The binder covers a patch of helix and adjoining loops on the HTH HARE-type domain-containing protein from Metamycoplasma. This surface mixes hydrophobic methionine, valine, leucine and isoleucine side chains with polar residues and charges of both signs.

Target sequence: MKFFTMVDTAKDFLGHQKSVEFDAIFDKVKEVLFDSWRAETPTEVSDVEIINKKRGELYKLLTIDSRFFRNNDGTWTAIRPDTLGRE

Starting minibinder, 93 residues: MRRLRVFIYDERTGKKIGELEAKTAVSEDDIIEIADLIEKRQRFGNVTINARLEGDEVELRIRVDFREDSESEEREVVSLVKRVVEEVERKRQ

The predicted pose of the binder on its target:
């Protein structure tokens, strides 16, 4: 597996889809990267703690990365809006 | 890890008021922390932070909606961003 980061995994999963719920994106990111997170994290940190931390981090990354857009209904896409990027 | 370049703009005018480059490469975790610290510590009104994380370089764009006198606030926001980036870099040493 050659994905380095959560955002690269999210971008690949979104592909050309127009509306994807955040939880679906995170489920895919977790599927791909969880073993790496577990391996890098001390054993005293629970799986739930890792997942919760990474979920919040992914949401922040999608919010700031200009490749991702949030639709009015709260779903996400990597397709740039047809308008001039308003709203 | 990627190289980080930061660009700071006055949102009202589109003028670039600052630019800096981190001394060391950064991770996704570092970018998140930098963004969070700037949002938490800034005193200038509204701040919008966007990034482009594609490739081997990260561009972080910070747009500031200044309320009042912008000259001293421009210097203050550039200093804040520099300190935050340096702080995050130091934690890794």
């Amino acid at each position: 597996m050659k994905f380095f980061t959560m955002v690269d995994t999210a971008k690949d999963f979104l592909g050309h889809q127009k509306s994807v719920e955040f939880d679906a994106i995170f489920d895919k990111v977790k599927e791909v990267l969880f073993d790496s997170w577990r391996a890098e994290t001390p054993t005293e940190v629970s799986d739930v703690e890792i997942i919760n931390k990474k979920r919040g981090e992914l949401y922040k990354l999608l919010t700031i990365d200009s490749r991702f857009f949030r639709n009015n209904d709260g779903t996400w896409t990597a397709i740039r809006p047809d308008t001039l990027g308003r709203e | 890890m990627r190289r980080l370049r930061v660009f700071i703009y006055d949102e009202r005018t589109g003028k670039k008021i600052g630019e800096l480059e981190a001394k060391t490469a950064v991770s996704e975790d570092d970018i998140i922390e930098i963004a969070d610290l700037i949002e938490k510590r800034q005193r200038f009104g509204n701040v919008t932070i966007n990034a482009r994380l594609e490739g081997d370089e990260v561009e972080l764009r910070i747009r500031v909606d200044f309320r009042e006198d912008s000259e001293s606030e421009e210097r203050e926001v550039v200093s804040l961003v520099k300190r935050v980036v340096e702080e995050v870099e130091r934690k890794r040493q």

Every structure and every effect on binding described here is predicted by computation, not measured.

In the starting design, the binder's helix 1 lies against target K54, E57, K60 and L61 and reaches target T5, M6 and V7. Its strand 3 runs along the target from I64 to R67. Each mutant is made from the best design so far, called the template, and is compared with it. Mutations are always in the binder.

A35→K + E39→W changes two helix 1 residues beside target K60: A35 only grazes the lysine, while E39 forms a salt bridge with it. The mutant is expected to be a much weaker binder, and it cannot be placed on the target with confidence. A new positive charge beside that lysine and the loss of an acid could both contribute.

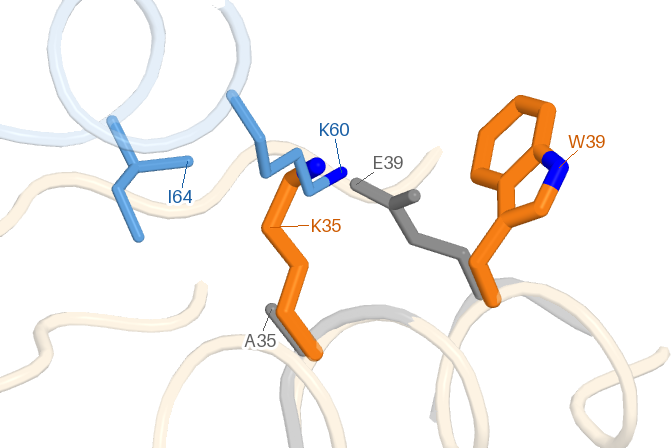
A35→K + E39→W laid onto the template's pose near target K60 and I64, with old side chains in gray, new ones in orange and target residues in blue. Each close-up shows one of several predicted models, with close polar atoms joined by dashes; the description keeps to bonds found in a majority of the models.

In E28→V + N50→V, the original glutamate rests against target T5, M6 and L61 and hydrogen-bonds to T5 and the backbone of M6 and V7. The asparagine only brushes target T63 and I64. A weaker binder is expected, and no reliable complex emerges. Valine cannot make the glutamate's hydrogen bonds, a plausible cost, although the two mutations are not separated.

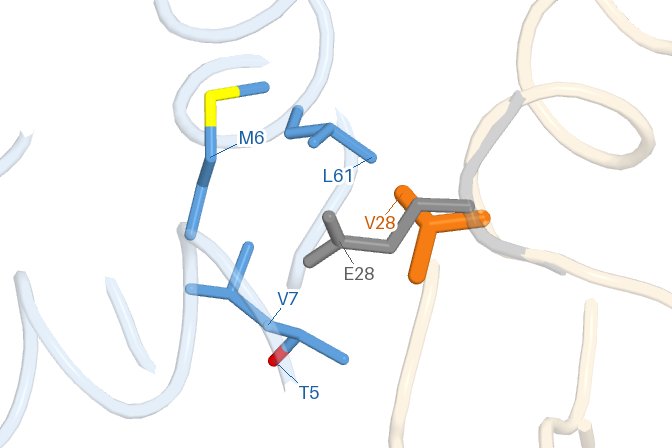
E28→V overlaid on the template's pose, with target T5, M6, V7 and L61.

A51→G + L53→V alters strand 3. Binder A51 sits against target I64 and makes backbone hydrogen bonds with I64 and S66, and binder L53 contacts target V7 and D65. This pair is expected to give a much weaker binder, with its position on the target uncertain. Both mutations remove hydrophobic surface, and glycine may also loosen the strand.

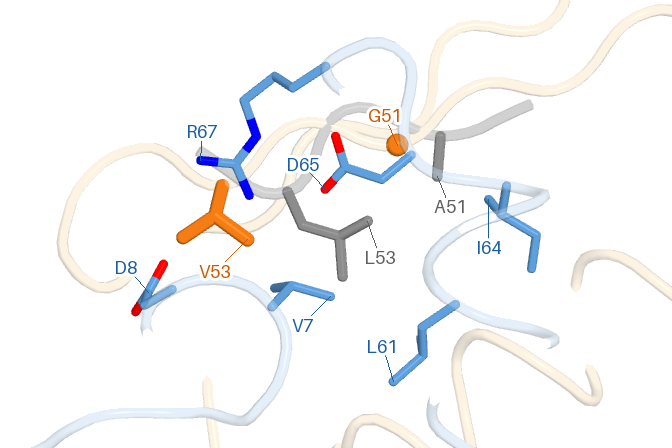
A51→G + L53→V with target V7, D8, L61, I64, D65 and R67.

D29→S replaces a helix 1 aspartate that forms a salt bridge with target K54 and lies close to the like charge of target E57. The mutant is expected to be a much stronger binder and becomes the template. The serine hydrogen-bonds to target E57, so turning a repulsion into a polar contact seems worth more than the salt bridge. Elsewhere, binder R52 gains contact with target R67, and binder E28 loses its hydrogen bond to target T5.

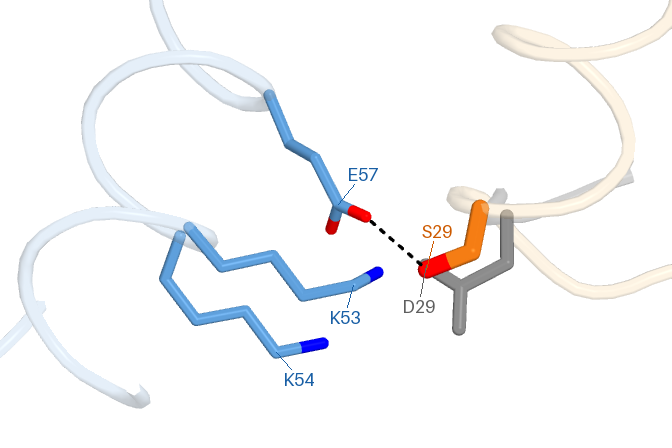
D29→S beside target K53, K54 and E57.

R2→F + I49→L changes a loop arginine, which here pairs with target D8 and hydrogen-bonds to target T5, and a strand 3 isoleucine that scarcely reaches target I64. The expectation is a weaker binder. The phenylalanine lies against target T5, and the leucine has no lasting contact. The ring probably fails to repay the lost polar interactions, though I49→L may share the cost.

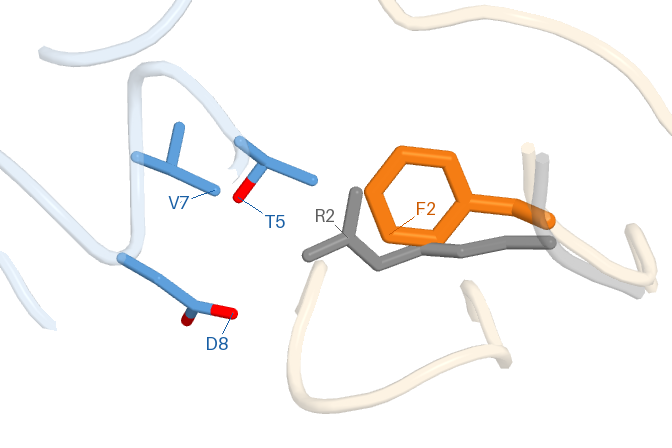
R2→F with target T5, V7 and D8.

E39→F + A51→V involves the glutamate paired with target K60 and the alanine whose backbone bonds to target I64 and S66. A much weaker binder is expected, and the model settles on no dependable arrangement. Phenylalanine cannot form a salt bridge, and a branched valine may crowd the closely paired backbones.

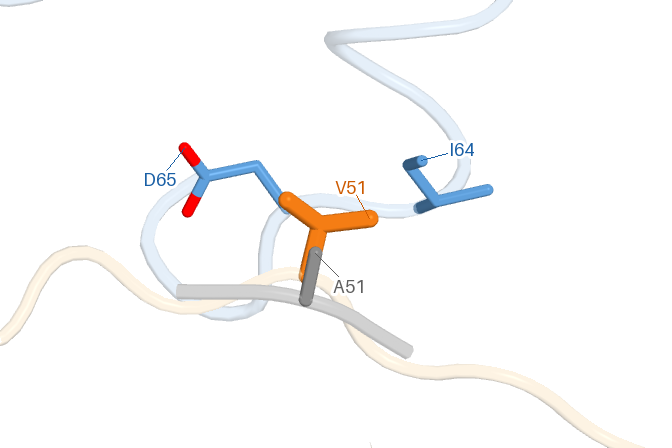
A51→V laid onto the template's pose, next to target I64 and D65.

E39→M + E54→Q neutralizes two acids, the first paired with target K60 and the second, on strand 3, resting against target R67. The result is expected to be a much weaker binder. Neither new residue keeps a steady contact. Binder R2 also loses its hydrogen bond to target T5, and binder R52 leaves target R67. Less negative charge facing two basic residues is a likely reason.

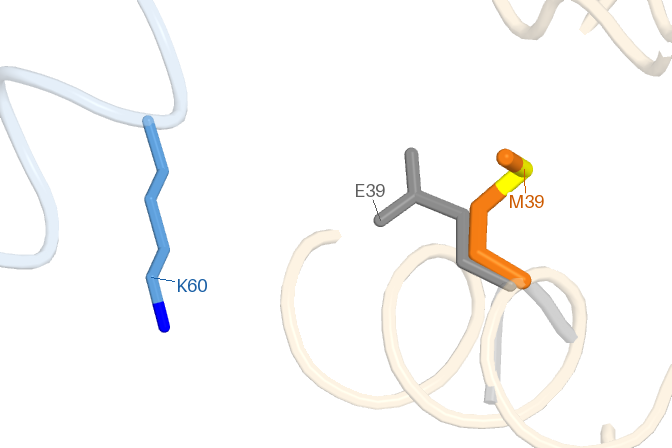
E39→M and target K60.

In I31→H + E54→L, the helix 1 isoleucine lightly touches target I64 and the glutamate lies against target R67. This mutant is expected to be a much weaker binder and has no trustworthy placement. Histidine may be too polar for its hydrophobic surroundings, and leucine offers the target arginine no opposite charge.

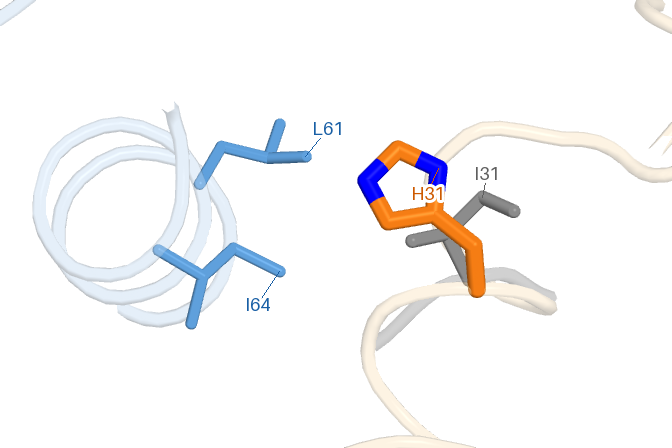
I31→H near target L61 and I64.

S29→M exchanges the serine that hydrogen-bonds to target E57. On its own, this mutation is expected to make a much weaker binder. Methionine only skims target K53, K54 and E57, although binder E28 regains its hydrogen bond to target T5. These charged surroundings appear to suit a small, neutral, polar residue better than an acid or a long hydrophobic chain.

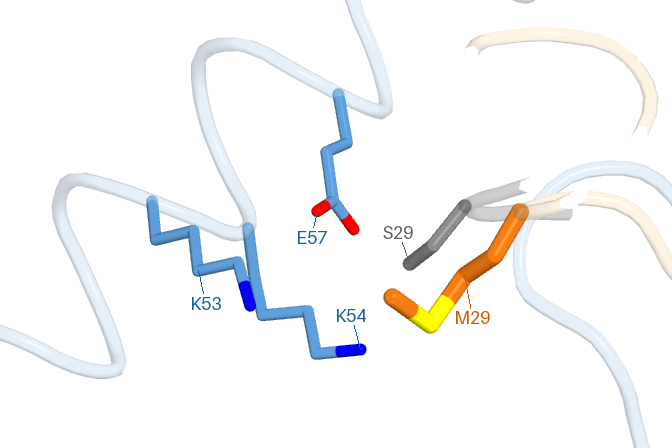
S29→M beside target K53, K54 and E57.

A25→P + I32→L changes a loop alanine with no steady target contact and a helix 1 isoleucine nestled against target E57, K60 and L61. The mutant is expected to be a stronger binder, and both mutations enter the template. Leucine keeps the same neighbors, and proline makes no lasting contact. Binder E28 now presses on target V7, while binder D36 and E39 lose their salt bridges to target K60. The contacts do not clearly explain the gain; a stiffer loop or a better side-chain fit is possible.

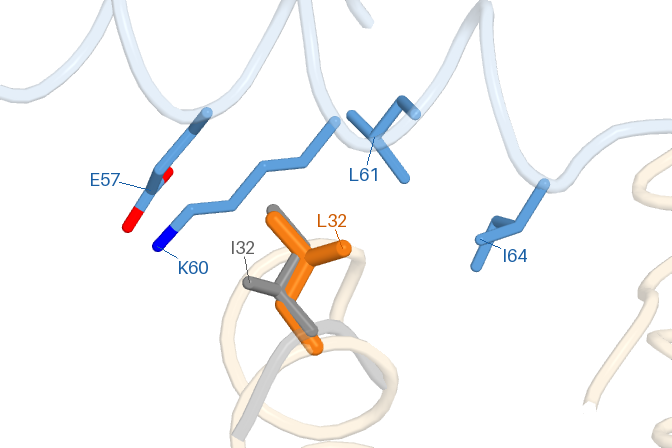
I32→L with target E57, K60, L61 and I64.

L32→V + L53→Y replaces two leucines, the first against target E57, K60 and L61, the second against target V7 and D65 with backbone hydrogen bonds to D65 and R67. A stronger binder is expected, and this mutant becomes the template. Valine keeps the same partners, and tyrosine lies across target V7, D65 and R67 without those hydrogen bonds. Binder I31 now meets target L61 and both salt bridges to target K60 return, while binder E28 and R52 stop packing against target V7 and R67, respectively. The ring may cover more surface, and the smaller valine may let the helix settle closer, but neither effect is isolated.

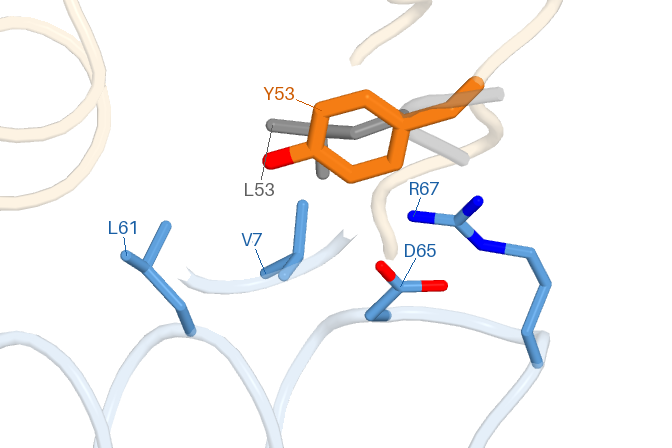
L53→Y with target V7, L61, D65 and R67.

R2→A + I49→M changes the arginine paired with target D8 and the isoleucine at the edge of target I64. The mutant is expected to be a much weaker binder. Alanine has no steady contact, and methionine remains marginal. Binder I31 loses target L61, and binder A51 loses a backbone hydrogen bond to target S66. The missing salt bridge is a likely contributor, though both mutants at position 2 also change position 49.

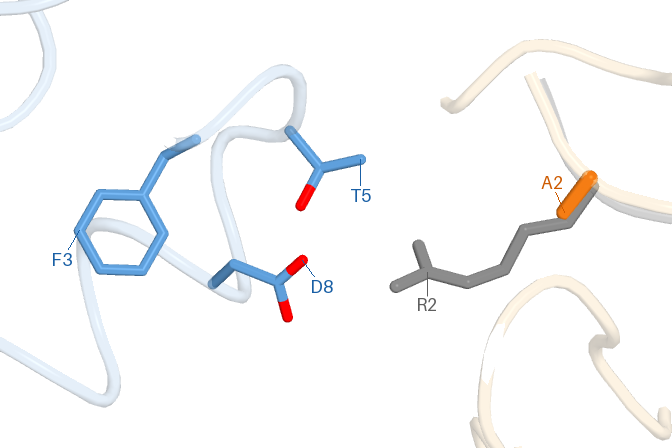
R2→A near target F3, T5 and D8.

With A35→D + Y53→Q, the residues replaced are the alanine that grazes target K60 and the tyrosine spanning target V7, D65 and R67. A much weaker binder is expected. The aspartate lies against target K60 and forms a salt bridge with it, but the glutamine hardly reaches the tyrosine's former partners. The lost packing plausibly outweighs the new charge pair.

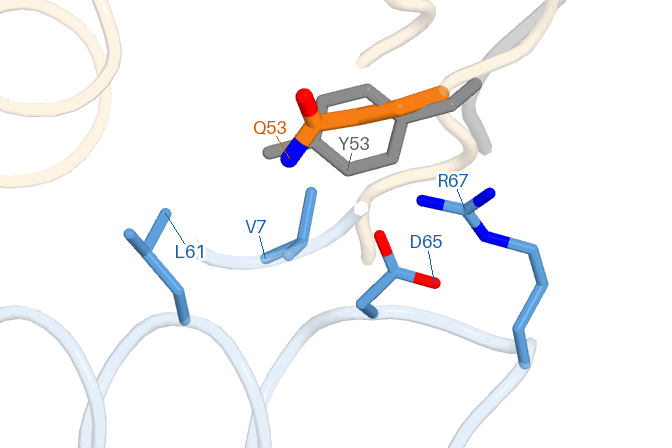
Y53→Q with target V7, L61, D65 and R67.

E28→L + R52→H alters the glutamate that contacts target T5, M6 and L61 and bonds to the backbone of M6 and V7, along with an arginine just brushing target S66. This combination is expected to be a much weaker binder. Leucine rests on target T5, V7 and L61 without hydrogen bonds, and histidine stays peripheral. Binder I31 loses target L61, and binder A51 loses a bond to target S66. Hydrophobic contact probably cannot replace an acceptor for the target's backbone amides.

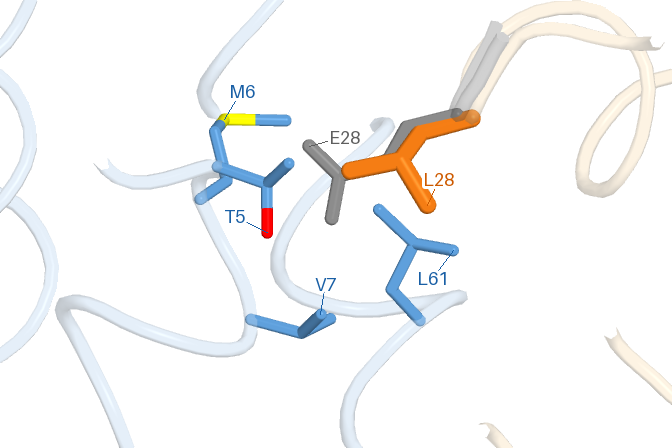
E28→L with target T5, M6, V7 and L61.

E28→D shortens that same glutamate, held against target T5, M6 and L61, by one carbon. The mutant is expected to be a weaker binder. Aspartate keeps the hydrogen bonds to the backbone of target M6 and V7 and still touches L61, but it no longer packs against T5 or M6, and binder I31 loses target L61. With the charge unchanged, the side chain's reach seems to matter too.

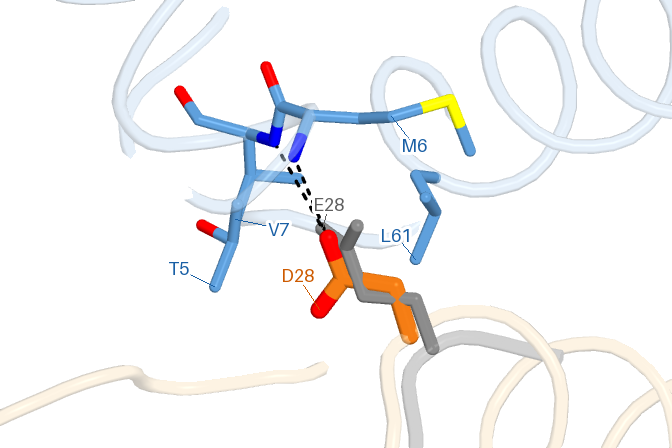
E28→D with target T5, M6, V7 and L61.

Y53→W + L60→Y enlarges the tyrosine lying over target V7, D65 and R67 and a strand 4 leucine that scarcely meets target I64. The expectation is a much weaker binder, for which no convincing complex is found. Tryptophan may be too bulky for this site, or the new tyrosine may disturb the binder's own packing.

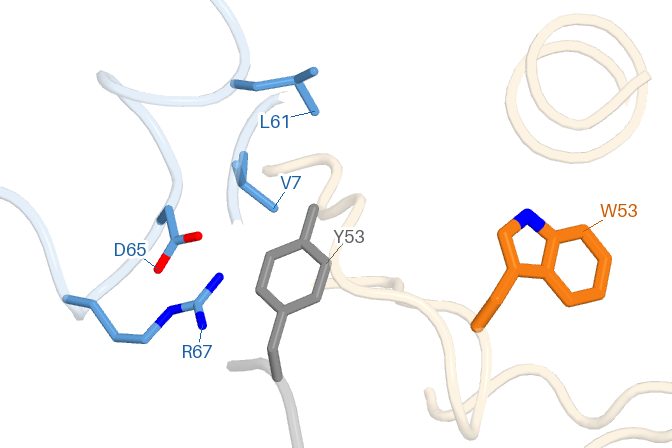
Y53→W overlaid on the template's pose, with target V7, L61, D65 and R67.

The best design of the series carries A25→P + D29→S + I32→V + L53→Y and is expected to be a much stronger binder than the start. Its interface is predicted with confidence.

Final sequence: MRRLRVFIYDERTGKKIGELEAKTPVSESDIVEIADLIEKRQRFGNVTINARYEGDEVELRIRVDFREDSESEEREVVSLVKRVVEEVERKRQ

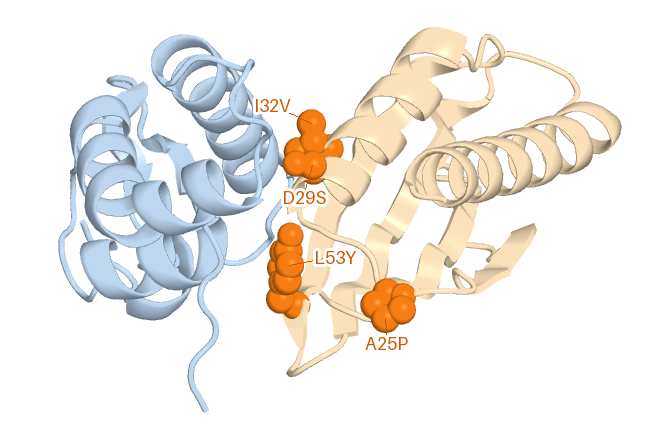
The whole final complex, with the target in pale blue, the binder in pale orange and the side chains that differ from the start as orange spheres.

Against this target, the predictions favor a binder that engages through both helix 1 and strand 3. On the helix, position 28 does best as glutamate, long enough to pack while bonding to the backbone of target M6 and V7. Position 29 calls for a small, neutral hydrogen-bond partner for target E57, the clearest gain from a single mutation. Aliphatic residues at 31 and 32 cover target L61, and acids at 36 and 39 face target K60, although one improved mutant does without their salt bridges. On the strand, the favored arrangement is alanine at 51, its backbone paired with target I64 and S66, tyrosine at 53 across target V7, D65 and R67, and glutamate retained at 54. Arginine at binder position 2 complements target D8.

The predictions disfavor shortening binder E28 and placing aspartate or methionine at 29. On the less certain evidence of paired mutations, they also argue against hydrophobic replacements at 28 or 39, removing the charge at 2 or 54, histidine at 31, glycine or valine at 51, and valine, glutamine or tryptophan at 53.